Design review of a minibinder against a Dendroctonus ponderosae RING-type E3 ubiquitin transferase

The target was a RING-type E3 ubiquitin transferase from the beetle Dendroctonus ponderosae, or possibly one domain of it.

Target sequence: MASFKLQTMSCPLASRELFQSPICRWTGTSQMVNGHLQEHTDLVLEPLQFEWPEIGQNKVFFSKVDHHIVTVAIKYQRENKFLCHASINDTELETLFYKYELELTTDYKLSSIIFRGLRLQSLPNMSHDFNTPTNRLQVDIQHLPEMIRKSKKIIAIVRIVRMNGCPP

Starting binder, 75 residues: EADEIIVAIKFDEDEDGNKIKIVVIFNSDRNSEFEIVYRSAGKTRYFKVVVKKKKDGGKPVVTVVFVKEDDDDDD

Predicted structure:
């Protein structure tokens, strides 16, 4: 039985959902993808902190957690609405050992809102143009707390947390 | 058909921490739980969000519970 080793995947930077022109054309097996993602050194962030996208802009970043690469994607939907998800290249059962949190804060960190305990997606379950990630957080800028909403820059911080009682 | 269930929590006003509305789109085909932590004006307020899927496939029940408020200058 070799079904788990034959899955062909594309780099998230090849996504037509997120990018009009592919930034990266890499394809390979699920076993190779984490090595490839680490080659995007400018997008591997530690800490996973970035400016929230402008209207009409999408962003993808990567972060190392244990022996995994986590992919964070922010997709502009419409109006003031964005969709956020985080994924890991592993089985769905393995994703249960991790959660992520998204913090949105001001450029002076005077106010913040944190969504804690969010589920990760299994990257193979959404590999290629599955087109519709299922575990997405919608962030509507107009409904954020006033100090954050009116900030010149909204700063996003993503933290990946391993759950207690799970061996590394 | 898609089973994506949208949970909408909006921050409505900055009243004494009792009303928070934050828009969340969430796949809730199973029971889910997460926390919202809101820091402003030297205070931190904690909310728990619990999503309970009904066994008969009806609309899930979403409960938001204010947990506590801390003063940020506590060590």

The site centred on two target strands, S111 to L118 and N135 to V139, along with neighbouring loops and the stretch from H143 to I148. It offered exposed backbone for strand pairing, hydrophobic side chains such as I113, F115 and P145, and the charged R116 and R136. The starting binder met it mainly through its second and third strands.

All structures and outcomes here were computed, and none was measured at the bench. Each mutant was made from the current lead, the best design up to that point, and compared with it.

Mutant 1. Carrying E4->P, the binder was predicted to bind like the starting design, which remained the current lead. E4, in the binder's first strand, had formed a salt bridge with target R136, whereas proline made no lasting contact. Binder V24 also lost touch with target L137. The salt bridge appeared dispensable.

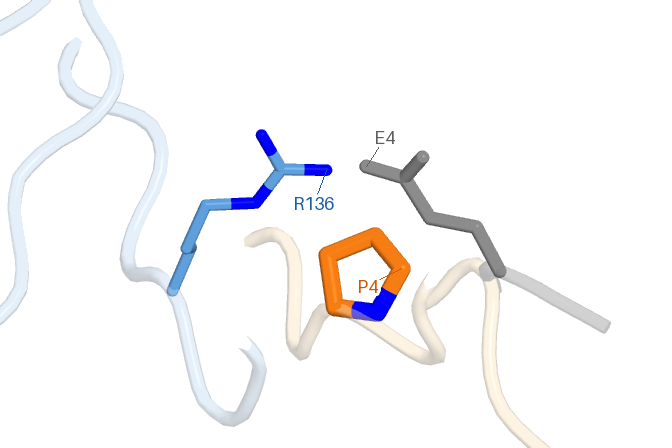
E4->P near target R136, with the old binder laid onto the new pose, the old side chain gray, the new one orange and target residues blue. Here and below, any dashes link polar atoms that lie close in one sampled model; the text follows the consensus of the predictions, so the two can differ.

Mutant 2. Predicted affinity following V24->I increased over the current lead, and the swap was carried forward. This second-strand valine had rested against target F115 and L137, and isoleucine kept the F115 contact alone. Further along, binder F26 gained contacts with target L118 and N135, and binder D29 a hydrogen bond to target T134. The extra methyl group may have helped by reseating the strand.

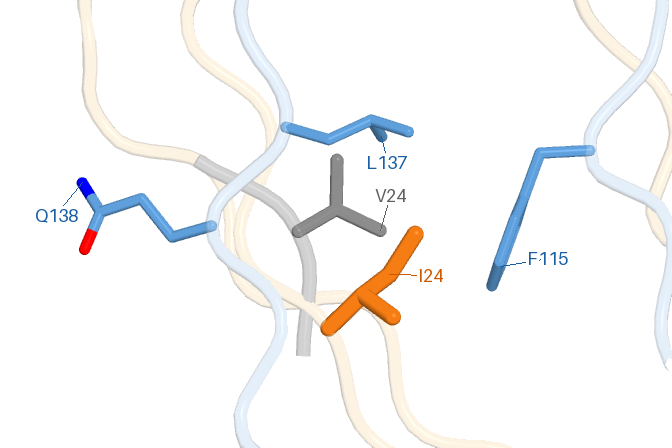
V24->I with target F115, L137 and Q138.

Mutant 3. The S28->Q variant showed reduced binding in the prediction and was dropped. Both residues, late in the second strand, only grazed target T134 and N135. Elsewhere, binder I22 left target P145, binder F26 left target L118, and the backbone hydrogen bond from binder V23 to target H143 disappeared. The local contacts did not explain these wider losses.

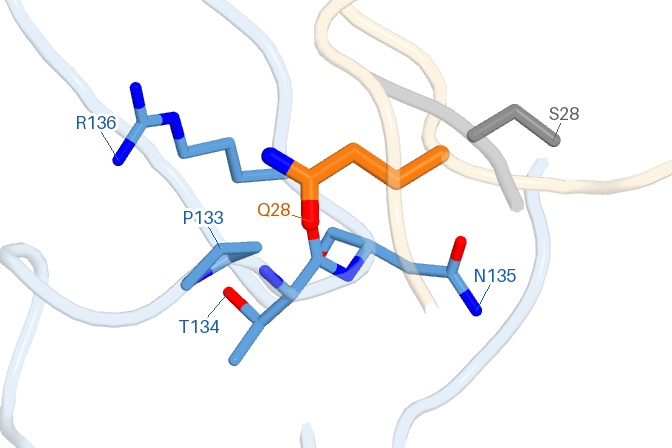
S28->Q with target P133, T134, N135 and R136.

Mutant 4. Had S40->H gone ahead, the current lead would have been matched in predicted binding, so serine stayed. This third-strand serine had only brushed target L110, S111 and M147. Histidine hydrogen-bonded to S111 and lay against M147, but the backbone of binder R39 lost its own bond to S111. The gains and the loss may have cancelled.

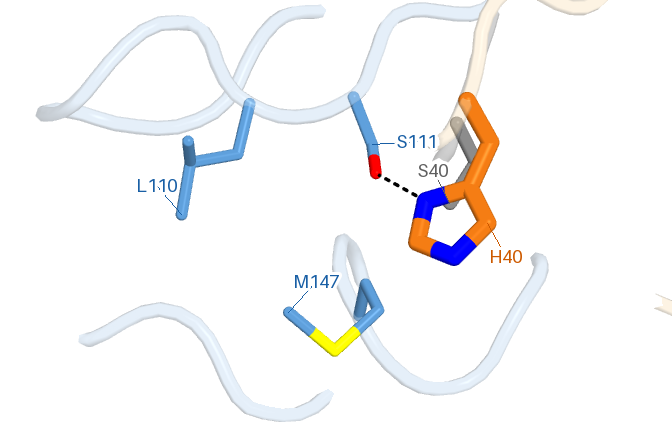
S40->H with target L110, S111 and M147.

Mutant 5. E35->Y was likely a wash for predicted binding and was not kept. In the third strand, E35 had held target R116 by both a backbone hydrogen bond and a salt bridge. Uncharged tyrosine preserved just the backbone bond, while contacts elsewhere came and went. Strand pairing seemed to matter more here than charge.

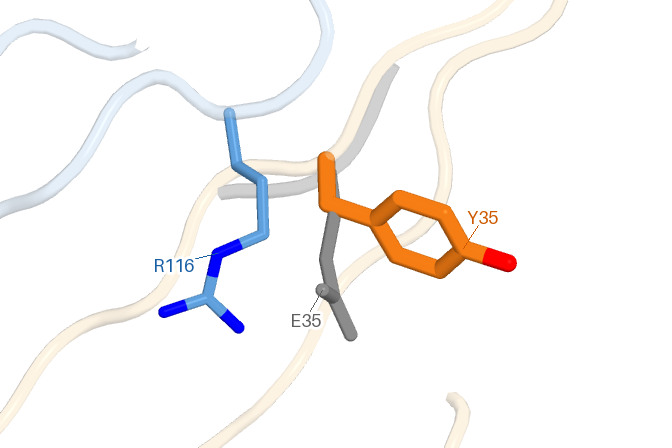
E35->Y with target R116.

Mutant 6. Carrying N27->P, the binder was predicted to bind worse than the current lead, which stood. N27, in the second strand, had paired with the backbone of target N135 and R136, while proline only skimmed target R119 and N135. The binder shifted, pulling its I22 away from target I113 and P145. Proline lacks an amide hydrogen and restricts the backbone, which probably broke the pairing.

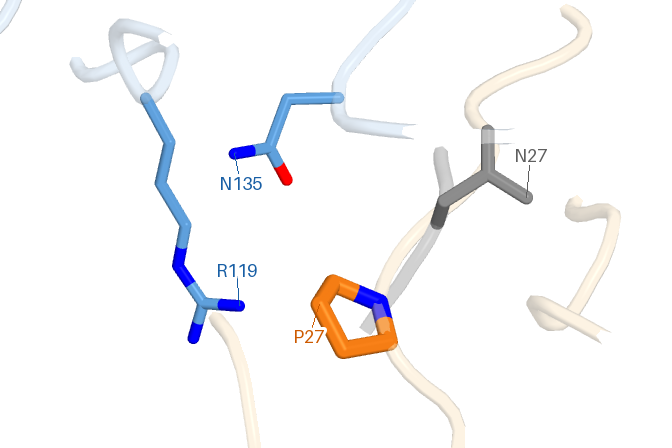
N27->P with target R119 and N135, the old binder laid onto the new pose.

Mutant 7. Computed affinity following I22->T decreased relative to the current lead, so isoleucine was retained. It had reached from the second strand to target I113 and P145, and threonine touched F115 instead. Backbone bonds from binder V23 and N27 to target H143 and R136 were lost too. A shorter, more polar side chain probably anchored the strand less well on this hydrophobic patch.

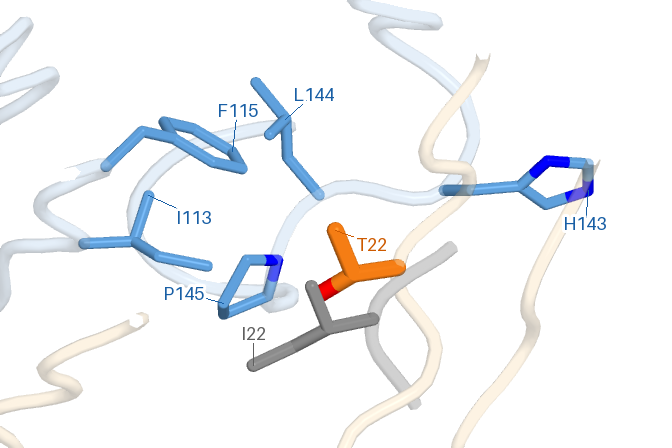
I22->T with target I113, F115, H143, L144 and P145.

Mutant 8. The E35->D variant showed essentially unchanged predicted binding and was not adopted. Aspartate kept the negative charge and the backbone bond to target R116, but formed no salt bridge, presumably for lack of reach. As with tyrosine, this suggested that the salt bridge contributed little.

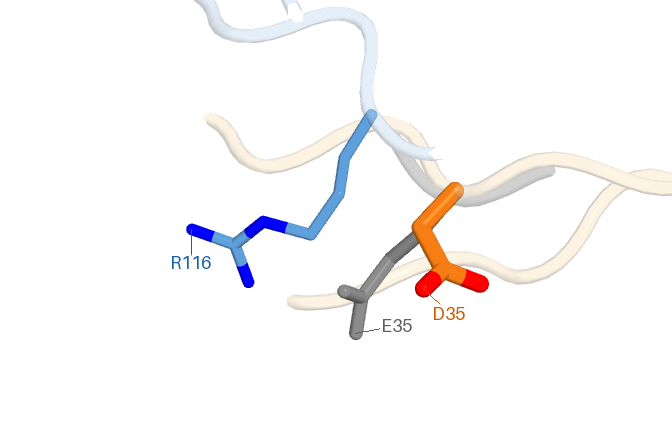
E35->D with target R116.

Mutant 9. Set against Y38->L, the current lead was predicted to be the better binder and kept its place. Both tyrosine and leucine touched target P145 from the third strand. With leucine, however, binder I22 traded target P145 for F115, and binder V23 and I25 lost their backbone bonds to target H143 and Q138. The larger aromatic ring may have helped hold the neighbouring strand in position.

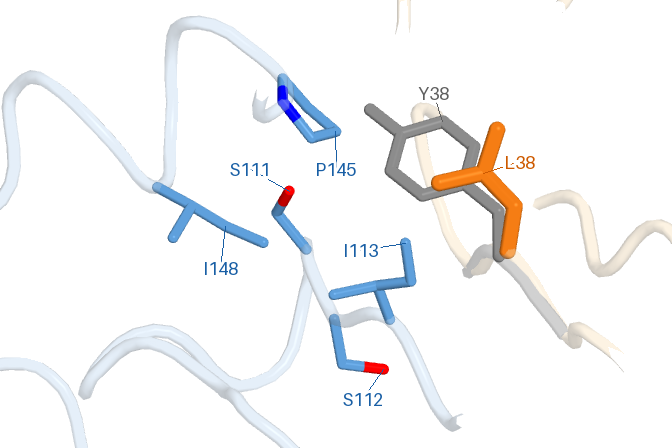
Y38->L with target S111, S112, I113, P145 and I148.

Mutant 10. D29->F was likely a setback for predicted binding and was discarded. D29, in the loop after the second strand, had hydrogen-bonded to target T134, whereas phenylalanine found no stable partner. The pose moved, giving the binder's first strand new contacts while its I22 left target I113 and P145. A bulky ring unable to replace that hydrogen bond seemed ill suited to this polar spot.

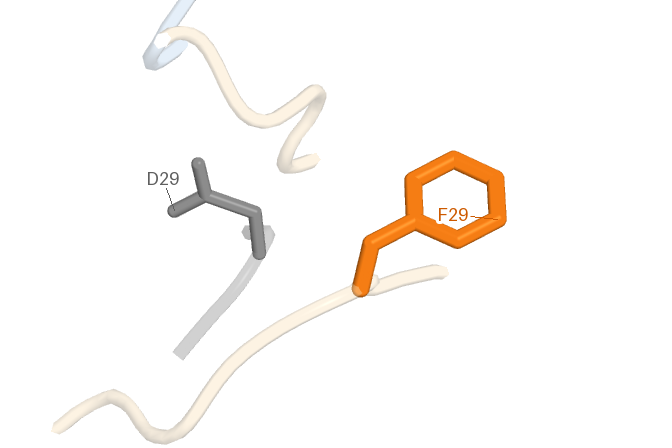
D29->F, the old binder laid onto the new pose, with no target residue close enough to draw.

Mutant 11. Carrying A41->G, the binder was predicted to bind better than the current lead and replaced it, with V24->I still in place. Both residues, in the loop after the third strand, scarcely reached target L110. Nearby, binder Y38 gained contact with target I148 and binder R39 bonded to the backbone of target K109. Binder V37 lost its packing against target I114, and binder D14 approached the similarly charged target E146. Glycine's backbone freedom may have let the strand's end settle well enough to outweigh these costs.

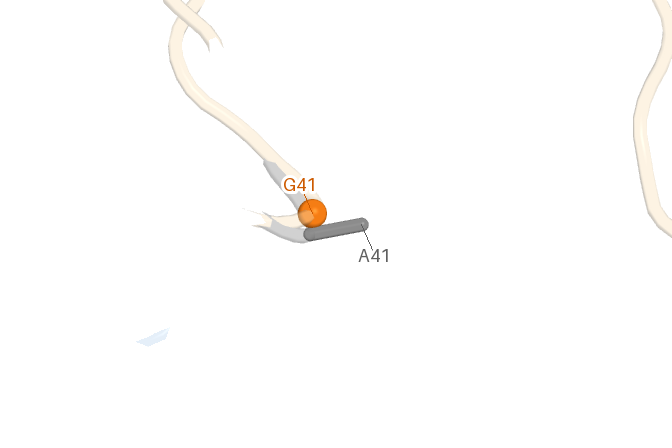
A41->G, with no target residue close enough to draw.

Mutant 12. Modelled affinity following N27->P, now made on the lead containing G41, decreased, and asparagine stayed. Proline gave up the backbone pairing with target N135 and R136 and the hydrogen bonds to R136 and Q138, leaving a glancing contact with N135. The pose shifted again, consistent with proline disrupting the paired strand.

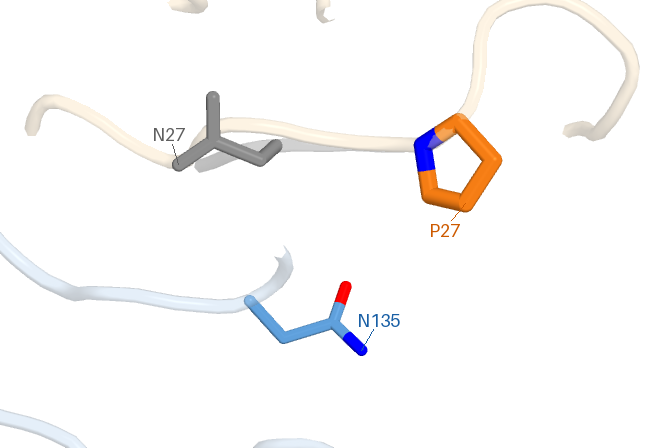
N27->P with target N135, the old binder laid onto the new pose.

Mutant 13. The I24->R variant showed greatly reduced predicted binding and was rejected. Isoleucine had sat against target F115. In a shifted pose, arginine instead lay along target Q138, bonding to its backbone, and came near the positive target R78. Binder I22 lost target I113 and P145. A long, charged side chain probably could not occupy the hydrophobic seat, and repulsion may have added to the penalty.

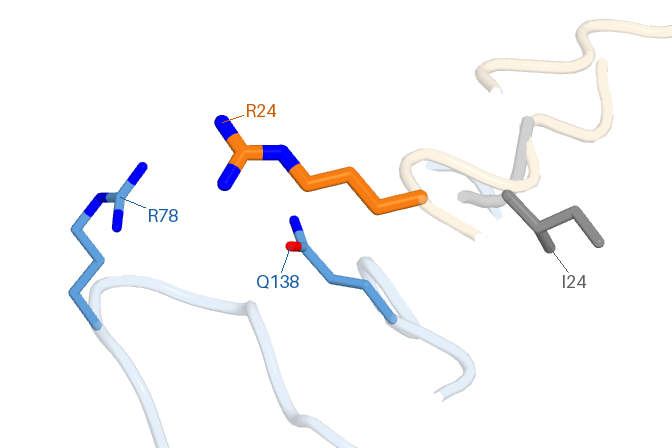
I24->R with target R78 and Q138, the old binder laid onto the new pose.

Mutant 14. Had E4->F gone ahead, it would have given a weaker predicted binder than the current lead, so glutamate stayed. By now E4 hydrogen-bonded to target Q138, while phenylalanine made no persistent contact. Binder I20 also left target P145, and binder N27 lost a hydrogen bond to target R136. Since proline had been tolerated here in the starting design, the bulky ring may have mattered more than the missing glutamate.

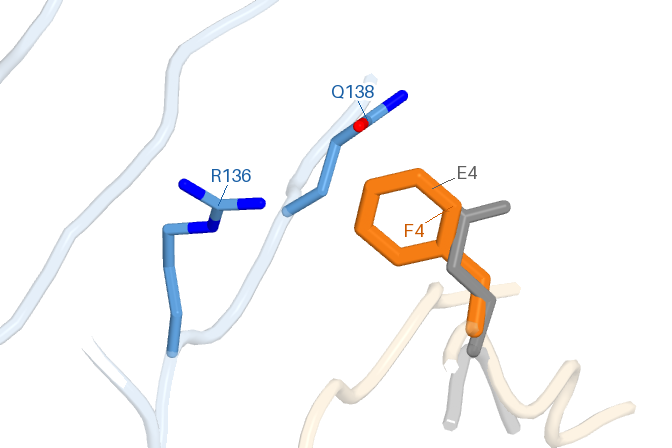
E4->F with target R136 and Q138.

Mutant 15. N27->I was likely a wash in computed binding, leaving the current lead unchanged. Isoleucine lost asparagine's side-chain hydrogen bonds and the pairing with target N135, but still lay against R136 and bonded to its backbone. Binder S28 gained a bond to target N135, while binder E4 lost its bond to target Q138. The contrast with proline suggested that position 27 chiefly needed a backbone able to pair.

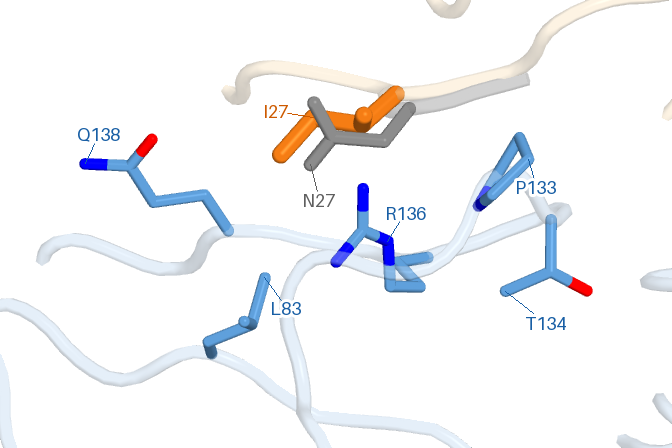
N27->I with target L83, P133, T134, R136 and Q138.

Mutant 16. Carrying S40->L, the binder was predicted to bind far worse than the current lead, and the swap was dropped. Leucine pressed against target M147, which serine had hardly reached, but binder I22 lost target P145 and binder E4 lost target Q138. Histidine had touched M147 without penalty, so size alone was an unlikely cause. Leucine's branching or lack of polarity may have mattered, though the contacts did not explain so large a fall.

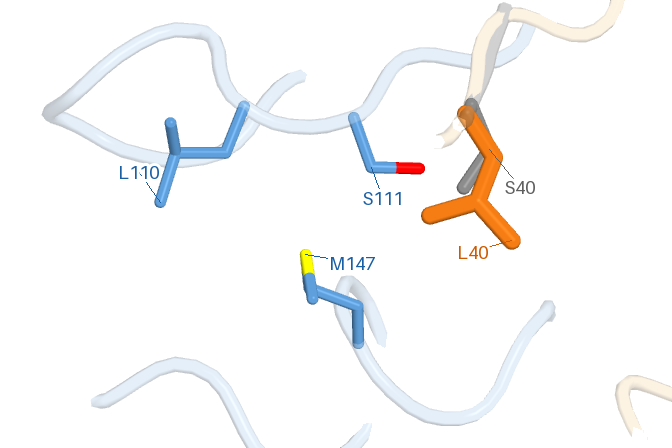
S40->L with target L110, S111 and M147.

The best design overall was V24->I + A41->G. It was predicted to bind far better than the starting design, and its interface was modelled with confidence.

Final sequence: EADEIIVAIKFDEDEDGNKIKIVIIFNSDRNSEFEIVYRSGGKTRYFKVVVKKKKDGGKPVVTVVFVKEDDDDDD

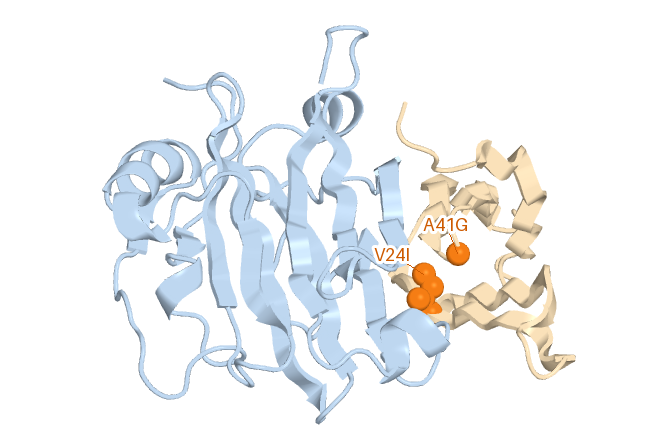
The whole final complex, with the target pale blue, the binder pale orange and the changes V24->I + A41->G as orange spheres.

Against this target, the predictions favored two binder strands paired with target backbone: V23, I25 and N27 with target H143, Q138, R136 and N135, and E35, V37 and R39 with target R116, I114 and S112. They also favored hydrophobic side chains alongside that pairing, with binder I22 against target I113 and P145, I24 against F115, and the aromatic Y38 against P145 and I148. Loss of the contact between binder I22 and target P145 recurred among the weaker mutants. Around the binder's strand ends, small or polar residues were preferred: serine at 28, aspartate at 29, serine or histidine at 40, and glycine at 41. Position 35 tolerated tyrosine or aspartate, position 27 tolerated isoleucine, and the salt bridges to target R116 and R136 appeared optional. On the binder, the predictions argued against arginine at 24 and leucine at 40 above all, and also against proline at 27, threonine at 22, leucine at 38, glutamine at 28, and phenylalanine at 4 or 29.